Designing a nanobody against a helix-hairpin-helix protein

The target is a helix-hairpin-helix DNA-binding motif class 1 domain-containing protein from unclassified candidate division Zixibacteria, or possibly one domain of it.

Target sequence: MSNSQNENRSQDPEFRTSSIHQNPRKKKIDLNSASASELQLLPQIGPALSQRIIDYRKTKGKFQKIEDLMKVSGIGPKTFEKIKDLIIVK

Starting nanobody, numbered sequentially along the chain: EVQLAESGGGLVEPGGSLRLSCAASGRTDNIKLMGWGRQAPGKQRELVATIFSDGDTYYVDSVKGRFTISRDNAKNTVYLQMNSLKPEDTAVYYCNAIRLINEEWIEHSWGQGTQVTVSS

Modelled complex:
């Protein structure tokens, strides 16, 4: 995700303060389609790691399973264990 | 759905302390984590501190050593002890919780927010 997000329009996925704001159900974060901003919603995944995830899928191809995330430099088993329940592949 | 109720914000001088509380009620089964985010005027909301169901914690670098997240095991209540506060900590602080639903879905809930203002 880039800085092109405008005016607080949806740091919480484009929400309004209406009934949509009060709908907390979200899909898990898809490693193959998530933006850098979406990846940074994961605990322990900051700007540098989010960009490495994007660079990995761009250069090595799509993730085939969530465990492939550990092939990204800086993401080890401890970090993976904390976030594995929050992510999905396709 | 999880309902989240924050309290404890206020106005404090630089170097001071505040303790925020967040009580979870409603559907509290399968909570994976609770935590705090904050949003300063004109900035994006950022995660600040997280406590996982196994008790592990995570902090962003800007608050490490000054903020402590903790949980009352009996109450689904988390606390954020904020010490050595700086003007740059001024923000609305939001409690959040993630509850696991199934293999595709989570419930990611935020509270209404509590204002913390650090100024001389």

All structures and binding effects here come from computer predictions of the complex, and none has been measured.

What does K32Q+I101V do to the starting binder, whose Lys32 in CDR1 forms a salt bridge with target Asp85 and whose Ile101 in CDR3 rests against target Arg25? Predicted binding is weaker. Val101 still meets Arg25, but Gln32 only grazes Asp85. Losing the charge pair is a plausible cause, though the two mutations cannot be judged separately.

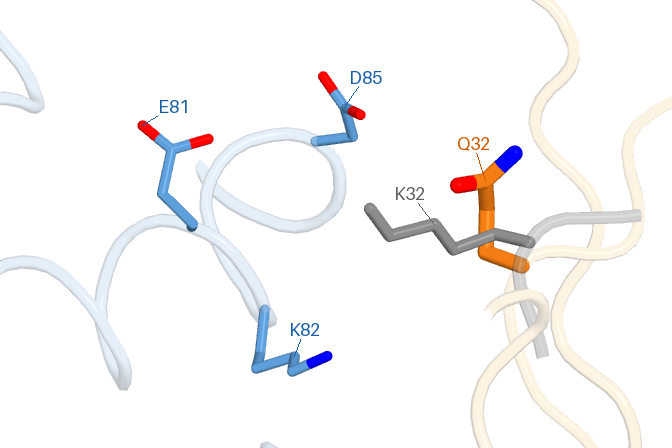
K32Q near target Glu81, Lys82 and Asp85, with the old side chain in gray, the new one in orange and target residues in blue. Dashes in these pictures mark polar contacts in a single prediction; a bond that most other predictions lack is treated as absent in the text.

How does L33G+L100F fare, given that binder Leu33 in CDR1 brushes target Pro43 and Leu86, and Leu100 in CDR3 lies against target Asp85? The design is far less likely to bind, by the model, and no reliable binding position emerges. Glycine may loosen CDR1, or the phenyl ring may crowd the target's helix, but there are no trustworthy contacts to check.

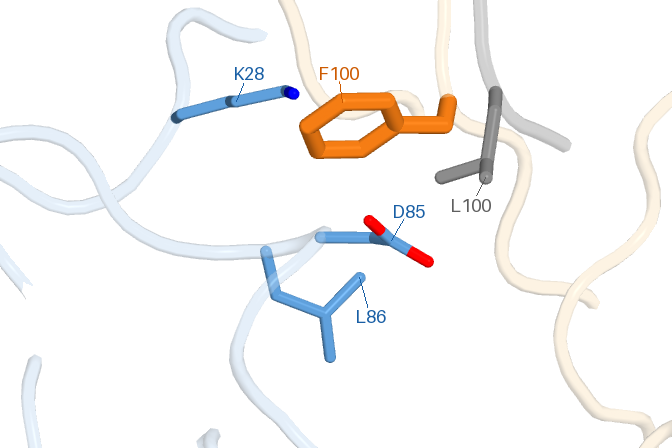
L100F laid onto the earlier design's pose, with target Lys28, Asp85 and Leu86.

Binder Tyr58 in CDR2 leans on target Gln44, while Ile106 in CDR3 touches target Lys26 and Lys28 and pairs its backbone with that of Lys26. What follows from Y58H+I106N? It comes out behind in the prediction, with its placement uncertain. Asparagine can make the same backbone bond in principle, but it probably suits the greasy stems of the lysines less well than isoleucine. His58 may also contribute.

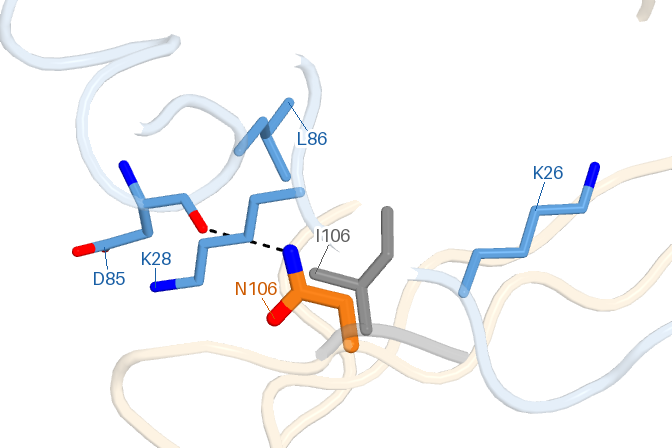
I106N with target Lys26, Lys28, Asp85 and Leu86.

What about I101V+E103L in CDR3, where Ile101 meets target Arg25 and Glu103 lightly touches target Lys28 and Ile88? The modelled interface deteriorates. Val101 keeps its contact and Leu103 makes a backbone hydrogen bond to Lys28, but binder Arg99 now sits close to target Arg25. That repulsion, along with the loss of an acid beside a basic loop, may outweigh the new bond.

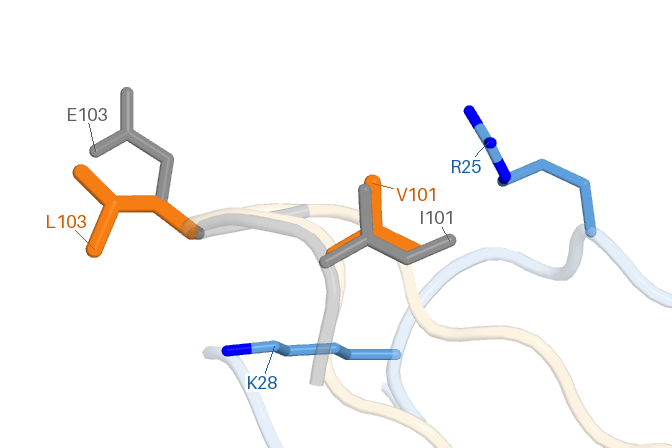
E103L and I101V with target Arg25 and Lys28.

Binder Ile98 in CDR3 makes a hydrophobic contact with target Leu86, and Tyr58 lies against target Gln44. Where does Y58T+I98W lead? It is predicted to weaken binding greatly, and the model cannot place the binder with confidence. Tryptophan may be too large for the space beside Leu86, and threonine may cover Gln44 poorly.

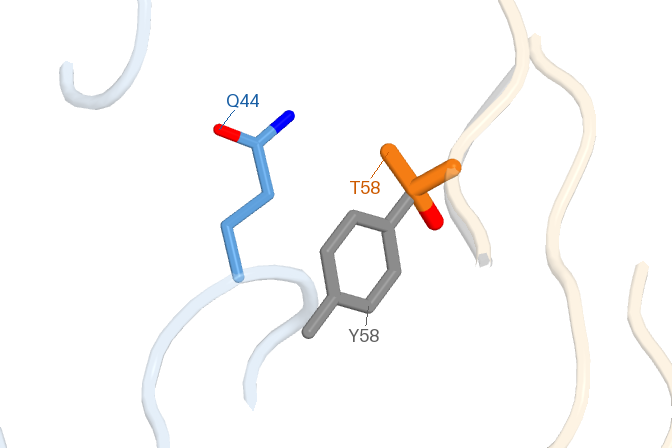
Y58T laid onto the earlier design's pose, with target Gln44.

In CDR3, Trp105 lies along target Arg25, Lys26 and Lys27, while His108 touches target Lys26 and bonds backbone to backbone with Pro24. What happens with W105D+H108L? Predicted binding is much stronger, and this design becomes the running best. Asp105 forms a salt bridge with target Lys27, as does binder Glu104, and Leu108 settles against Leu41 on a target helix. Binder Asn102 loses its backbone bond to Lys28. The likely gain comes from matching an acid to the basic loop and a hydrophobic side chain to a leucine, in unknown shares.

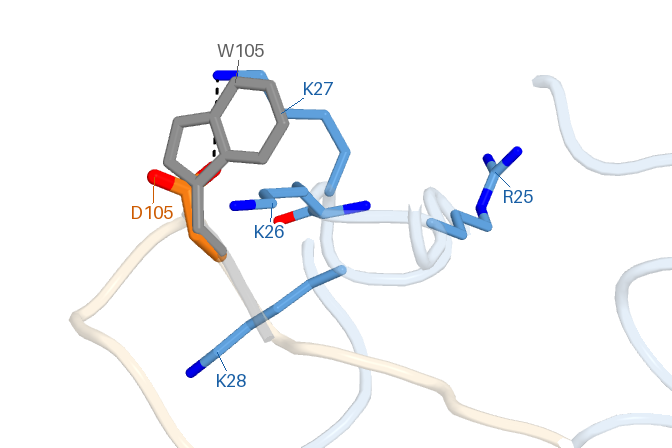
W105D with target Arg25, Lys26, Lys27 and Lys28.

In this running best, Glu103 makes a backbone hydrogen bond to target Lys28, and Tyr58 still meets target Gln44. What is the effect of Y58W+E103K? Predicted binding is about the same, so neither mutation is kept. Trp58 rests on Gln44 and Lys103 retains the bond. A bond made by the main chain can survive a charge reversal, which may explain the tolerance.

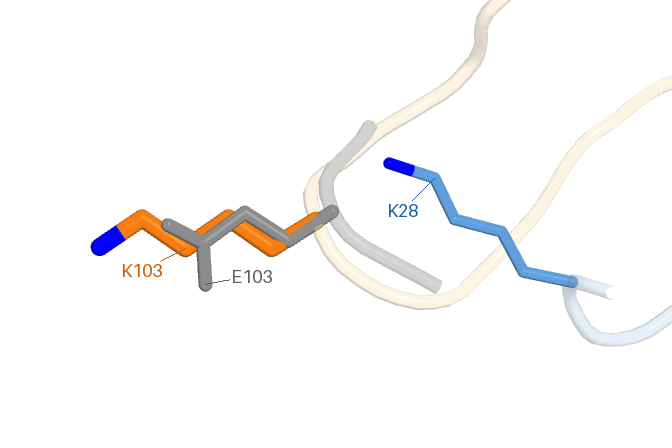
E103K with target Lys28.

Binder Ser53 in CDR2 has no steady contact with the target, and Asn102 in CDR3 only skims target Lys28. How does S53D+N102S compare? It comes out ahead in the prediction and becomes the running best. Asp53 still has no steady partner and Ser102 still skims Lys28, so the contacts do not explain the gain. Extra negative charge near a basic target, or a change in loop shape, might be responsible.

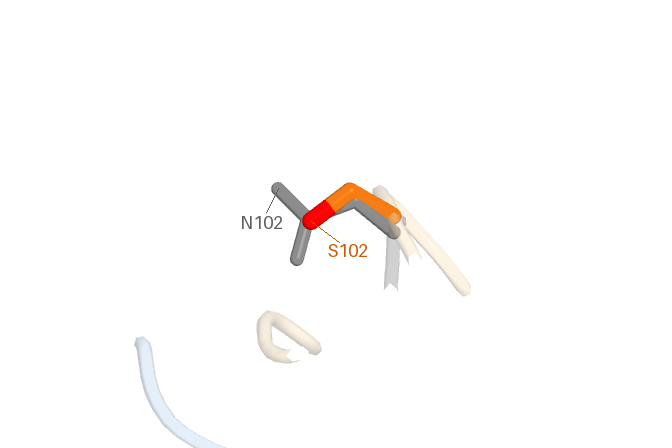
N102S, with no target residue close enough to be drawn.

Binder Leu108 now touches target Leu41 and pairs its backbone with that of Arg25, while Tyr58 remains on target Gln44. What does Y58W+L108H bring? The modelled interface deteriorates sharply. Trp58 and His108 keep the same partners, so the contacts alone give no reason. Since Trp58 was tolerated earlier, suspicion falls on the histidine, whose polar ring is probably a poorer neighbor for Leu41.

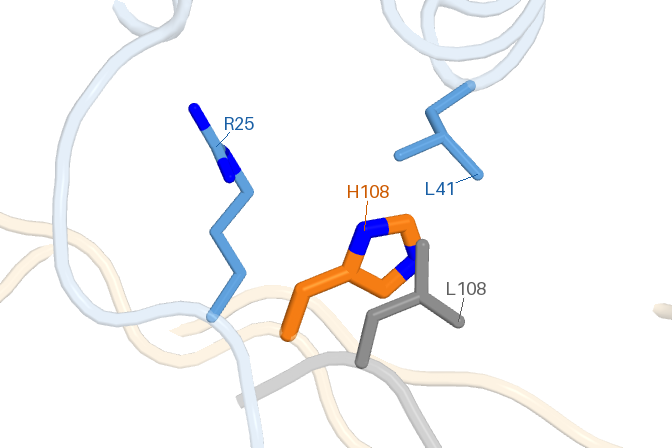
L108H with target Arg25 and Leu41.

What does Y58W+E103K do now that Asp53 and Ser102 are present, with Tyr58 on target Gln44 and Glu103 bonded to target Lys28? The prediction is essentially unchanged, and the running best stays. Both contacts persist. This second tolerance of Trp58 supports the inference that His108 caused the preceding loss.

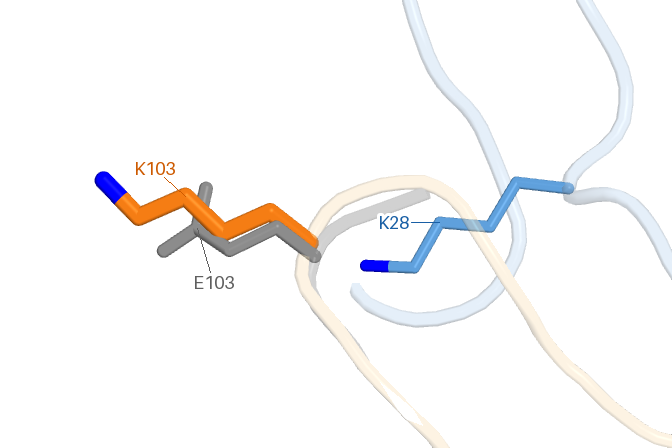
E103K with target Lys28.

Binder Leu33 now rests on target Pro43, and Phe52 in CDR2 touches both Pro43 and Lys82. What comes of L33V+F52W? The design is much less likely to bind, by the model, which finds no dependable arrangement for the complex. Shortening one side chain and enlarging the other may spoil their shared fit around Pro43.

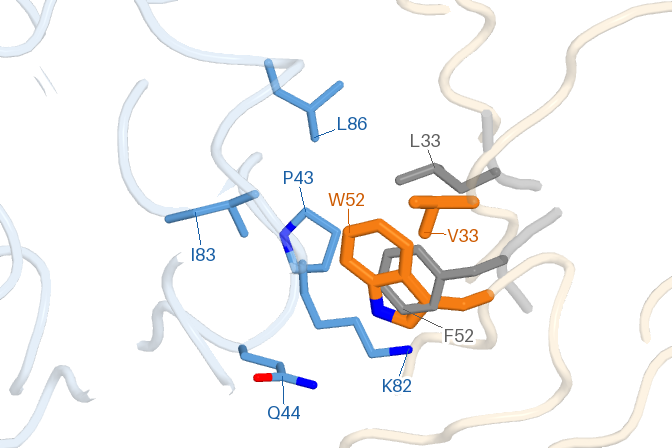
F52W and L33V with target Pro43, Gln44, Lys82, Ile83 and Leu86.

Binder Lys32 has its salt bridge with target Asp85, while Ile101 no longer has a steady contact. How does K32Y+I101L turn out? It is predicted to strengthen binding and becomes the running best. Tyr32 hydrogen-bonds to the backbone of target Lys82 and lies against Lys82 and Leu86, while Leu101 has no steady partner. The binder's framework also engages target Gln22, through hydrogen bonds from Arg45 and the Gly111 backbone and a contact from Trp110. Tyrosine is the likelier contributor, though it is not tested alone: it seems to replace the salt bridge with a ring and hydroxyl that fit the helix, which glutamine could not offer.

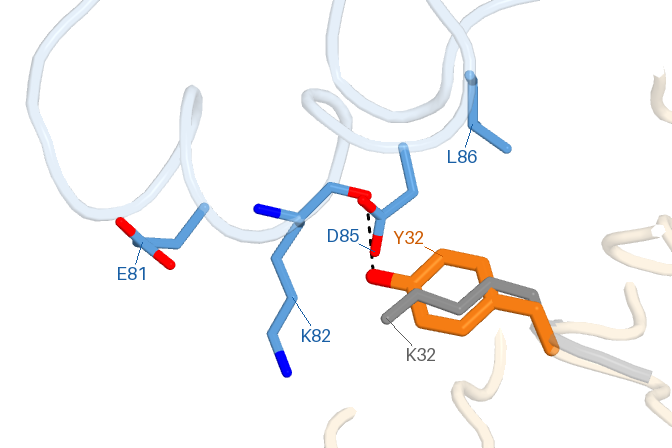
K32Y with target Glu81, Lys82, Asp85 and Leu86.

With Tyr32 against target Lys82 and Leu86, and Glu103 bonded to target Lys28, what does Y32Q+E103F do? It falls far behind in the prediction. Gln32 makes no steady contact, and binder Gly111 loses its bond to target Gln22. Phe103 keeps the backbone bond and adds a contact with target Ile88. Losing the tyrosine's hold on the helix is a likely cause, although Phe103 may carry its own cost.

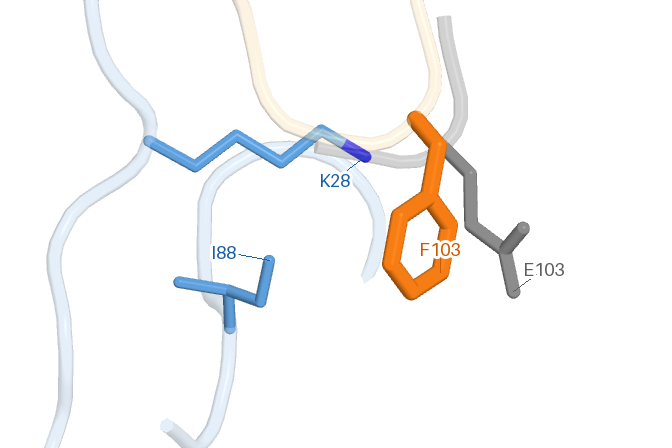
E103F with target Lys28 and Ile88.

Binder Asp105 pairs with target Lys27, and Leu108 meets target Leu41 and the Arg25 backbone. What is the result of D105Y+L108E? Predicted binding is far weaker. Tyr105 lies along Arg25, Lys26 and Lys27, as tryptophan once did. Glu108 leaves Leu41, forms a salt bridge with Lys26 and shifts its backbone bond to Pro24. Some contacts appear elsewhere, but binder Tyr32, Arg45 and Ile106 lose theirs with target Lys82, Gln22 and Lys27, respectively. CDR3 seems to slip back toward its starting arrangement, and the new salt bridge does not compensate.

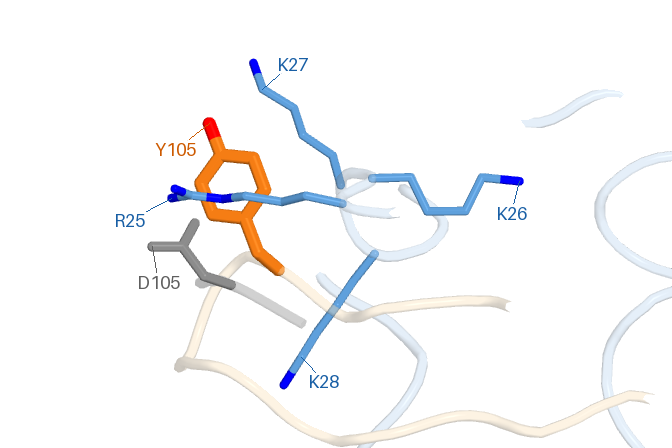
D105Y with target Arg25, Lys26, Lys27 and Lys28.

How does Y58D+L108F perform, replacing the tyrosine on target Gln44 and the leucine on target Leu41? The modelled interface deteriorates greatly. Asp58 still meets Gln44, and Phe108 keeps its backbone bond while touching target Arg25, Ile29 and Leu41. Binder Ile106 trades target Lys27 for Leu86, Tyr32 stops resting on Lys82, and Gly111 loses its bond to Gln22. The larger ring may nudge the binder out of position, or aspartate may be a poor substitute for an aromatic residue.

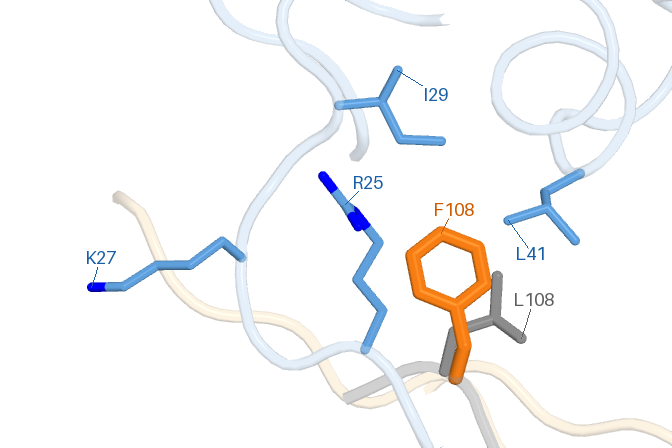
L108F with target Arg25, Lys27, Ile29 and Leu41.

Binder Phe52 spans target Pro43 and Lys82, and Glu103 bonds through its backbone to target Lys28. What happens with F52I+E103W? It is predicted to weaken binding substantially. Ile52 and Trp103 keep those partners, and CDR3 gains contacts with the basic loop, including a salt bridge from Glu104 to target Lys27. However, binder Tyr32, Arg45 and Ile106 again lose contacts with target Lys82, Gln22 and Lys27. Isoleucine may fill the flat ring's place poorly, or the bulky tryptophan may disturb CDR3.

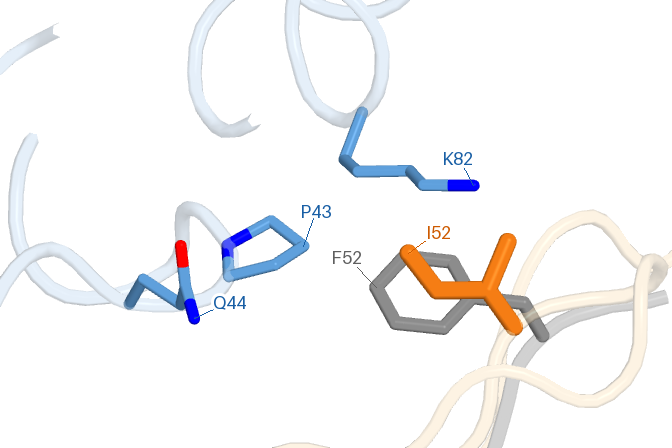
F52I with target Pro43, Gln44 and Lys82.

The best design overall carries K32Y+S53D+I101L+N102S+W105D+H108L. It comes out far ahead of the start in the prediction, with a confidently modelled interface.

Final sequence: EVQLAESGGGLVEPGGSLRLSCAASGRTDNIYLMGWGRQAPGKQRELVATIFDDGDTYYVDSVKGRFTISRDNAKNTVYLQMNSLKPEDTAVYYCNAIRLLSEEDIELSWGQGTQVTVSS

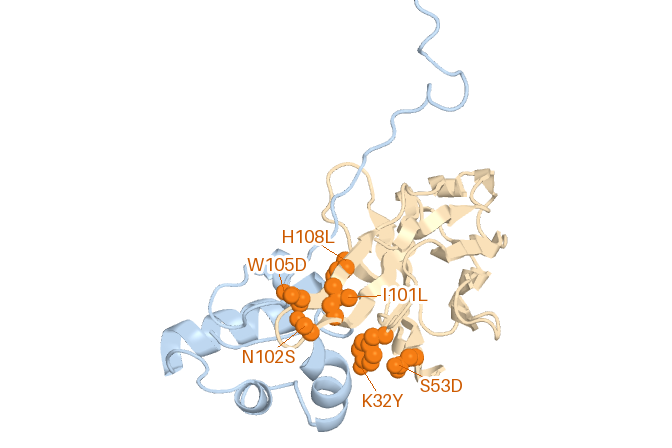
The final complex, with the target in pale blue, the binder in pale orange and side chains that differ from the start as orange spheres.

What, then, does this target want? The predictions favor a CDR3 that runs along the target's basic loop, with binder Glu104, Ile106 and Leu108 pairing backbone to backbone with Lys28, Lys26 and Arg25. Acids suit this stretch when well placed: Asp105 meets target Lys27 and Glu107 meets Lys26. Positions 106 and 108 appear to need aliphatic side chains, especially leucine at 108 against target Leu41.

Around target Lys82, Asp85 and Leu86, the predictions favor Tyr32 for its ring and hydroxyl, Asp54 and Asp56 for salt bridges to Lys82, and the moderate hydrophobic bulk of Ile98 and Leu100. Binder Leu33 and Phe52 cover target Pro43, tyrosine or tryptophan at 58 covers Gln44, and the framework holds Gln22.

The predictions argue against glutamine at 32, aromatic residues at 105, histidine, glutamate or phenylalanine at 108, smaller side chains at 58, and resizing at 33, 52, 98 or 100. Position 103 tolerates lysine, but designs with hydrophobic residues there all fall behind. Because the mutations come in pairs, these preferences remain inferences about any single position.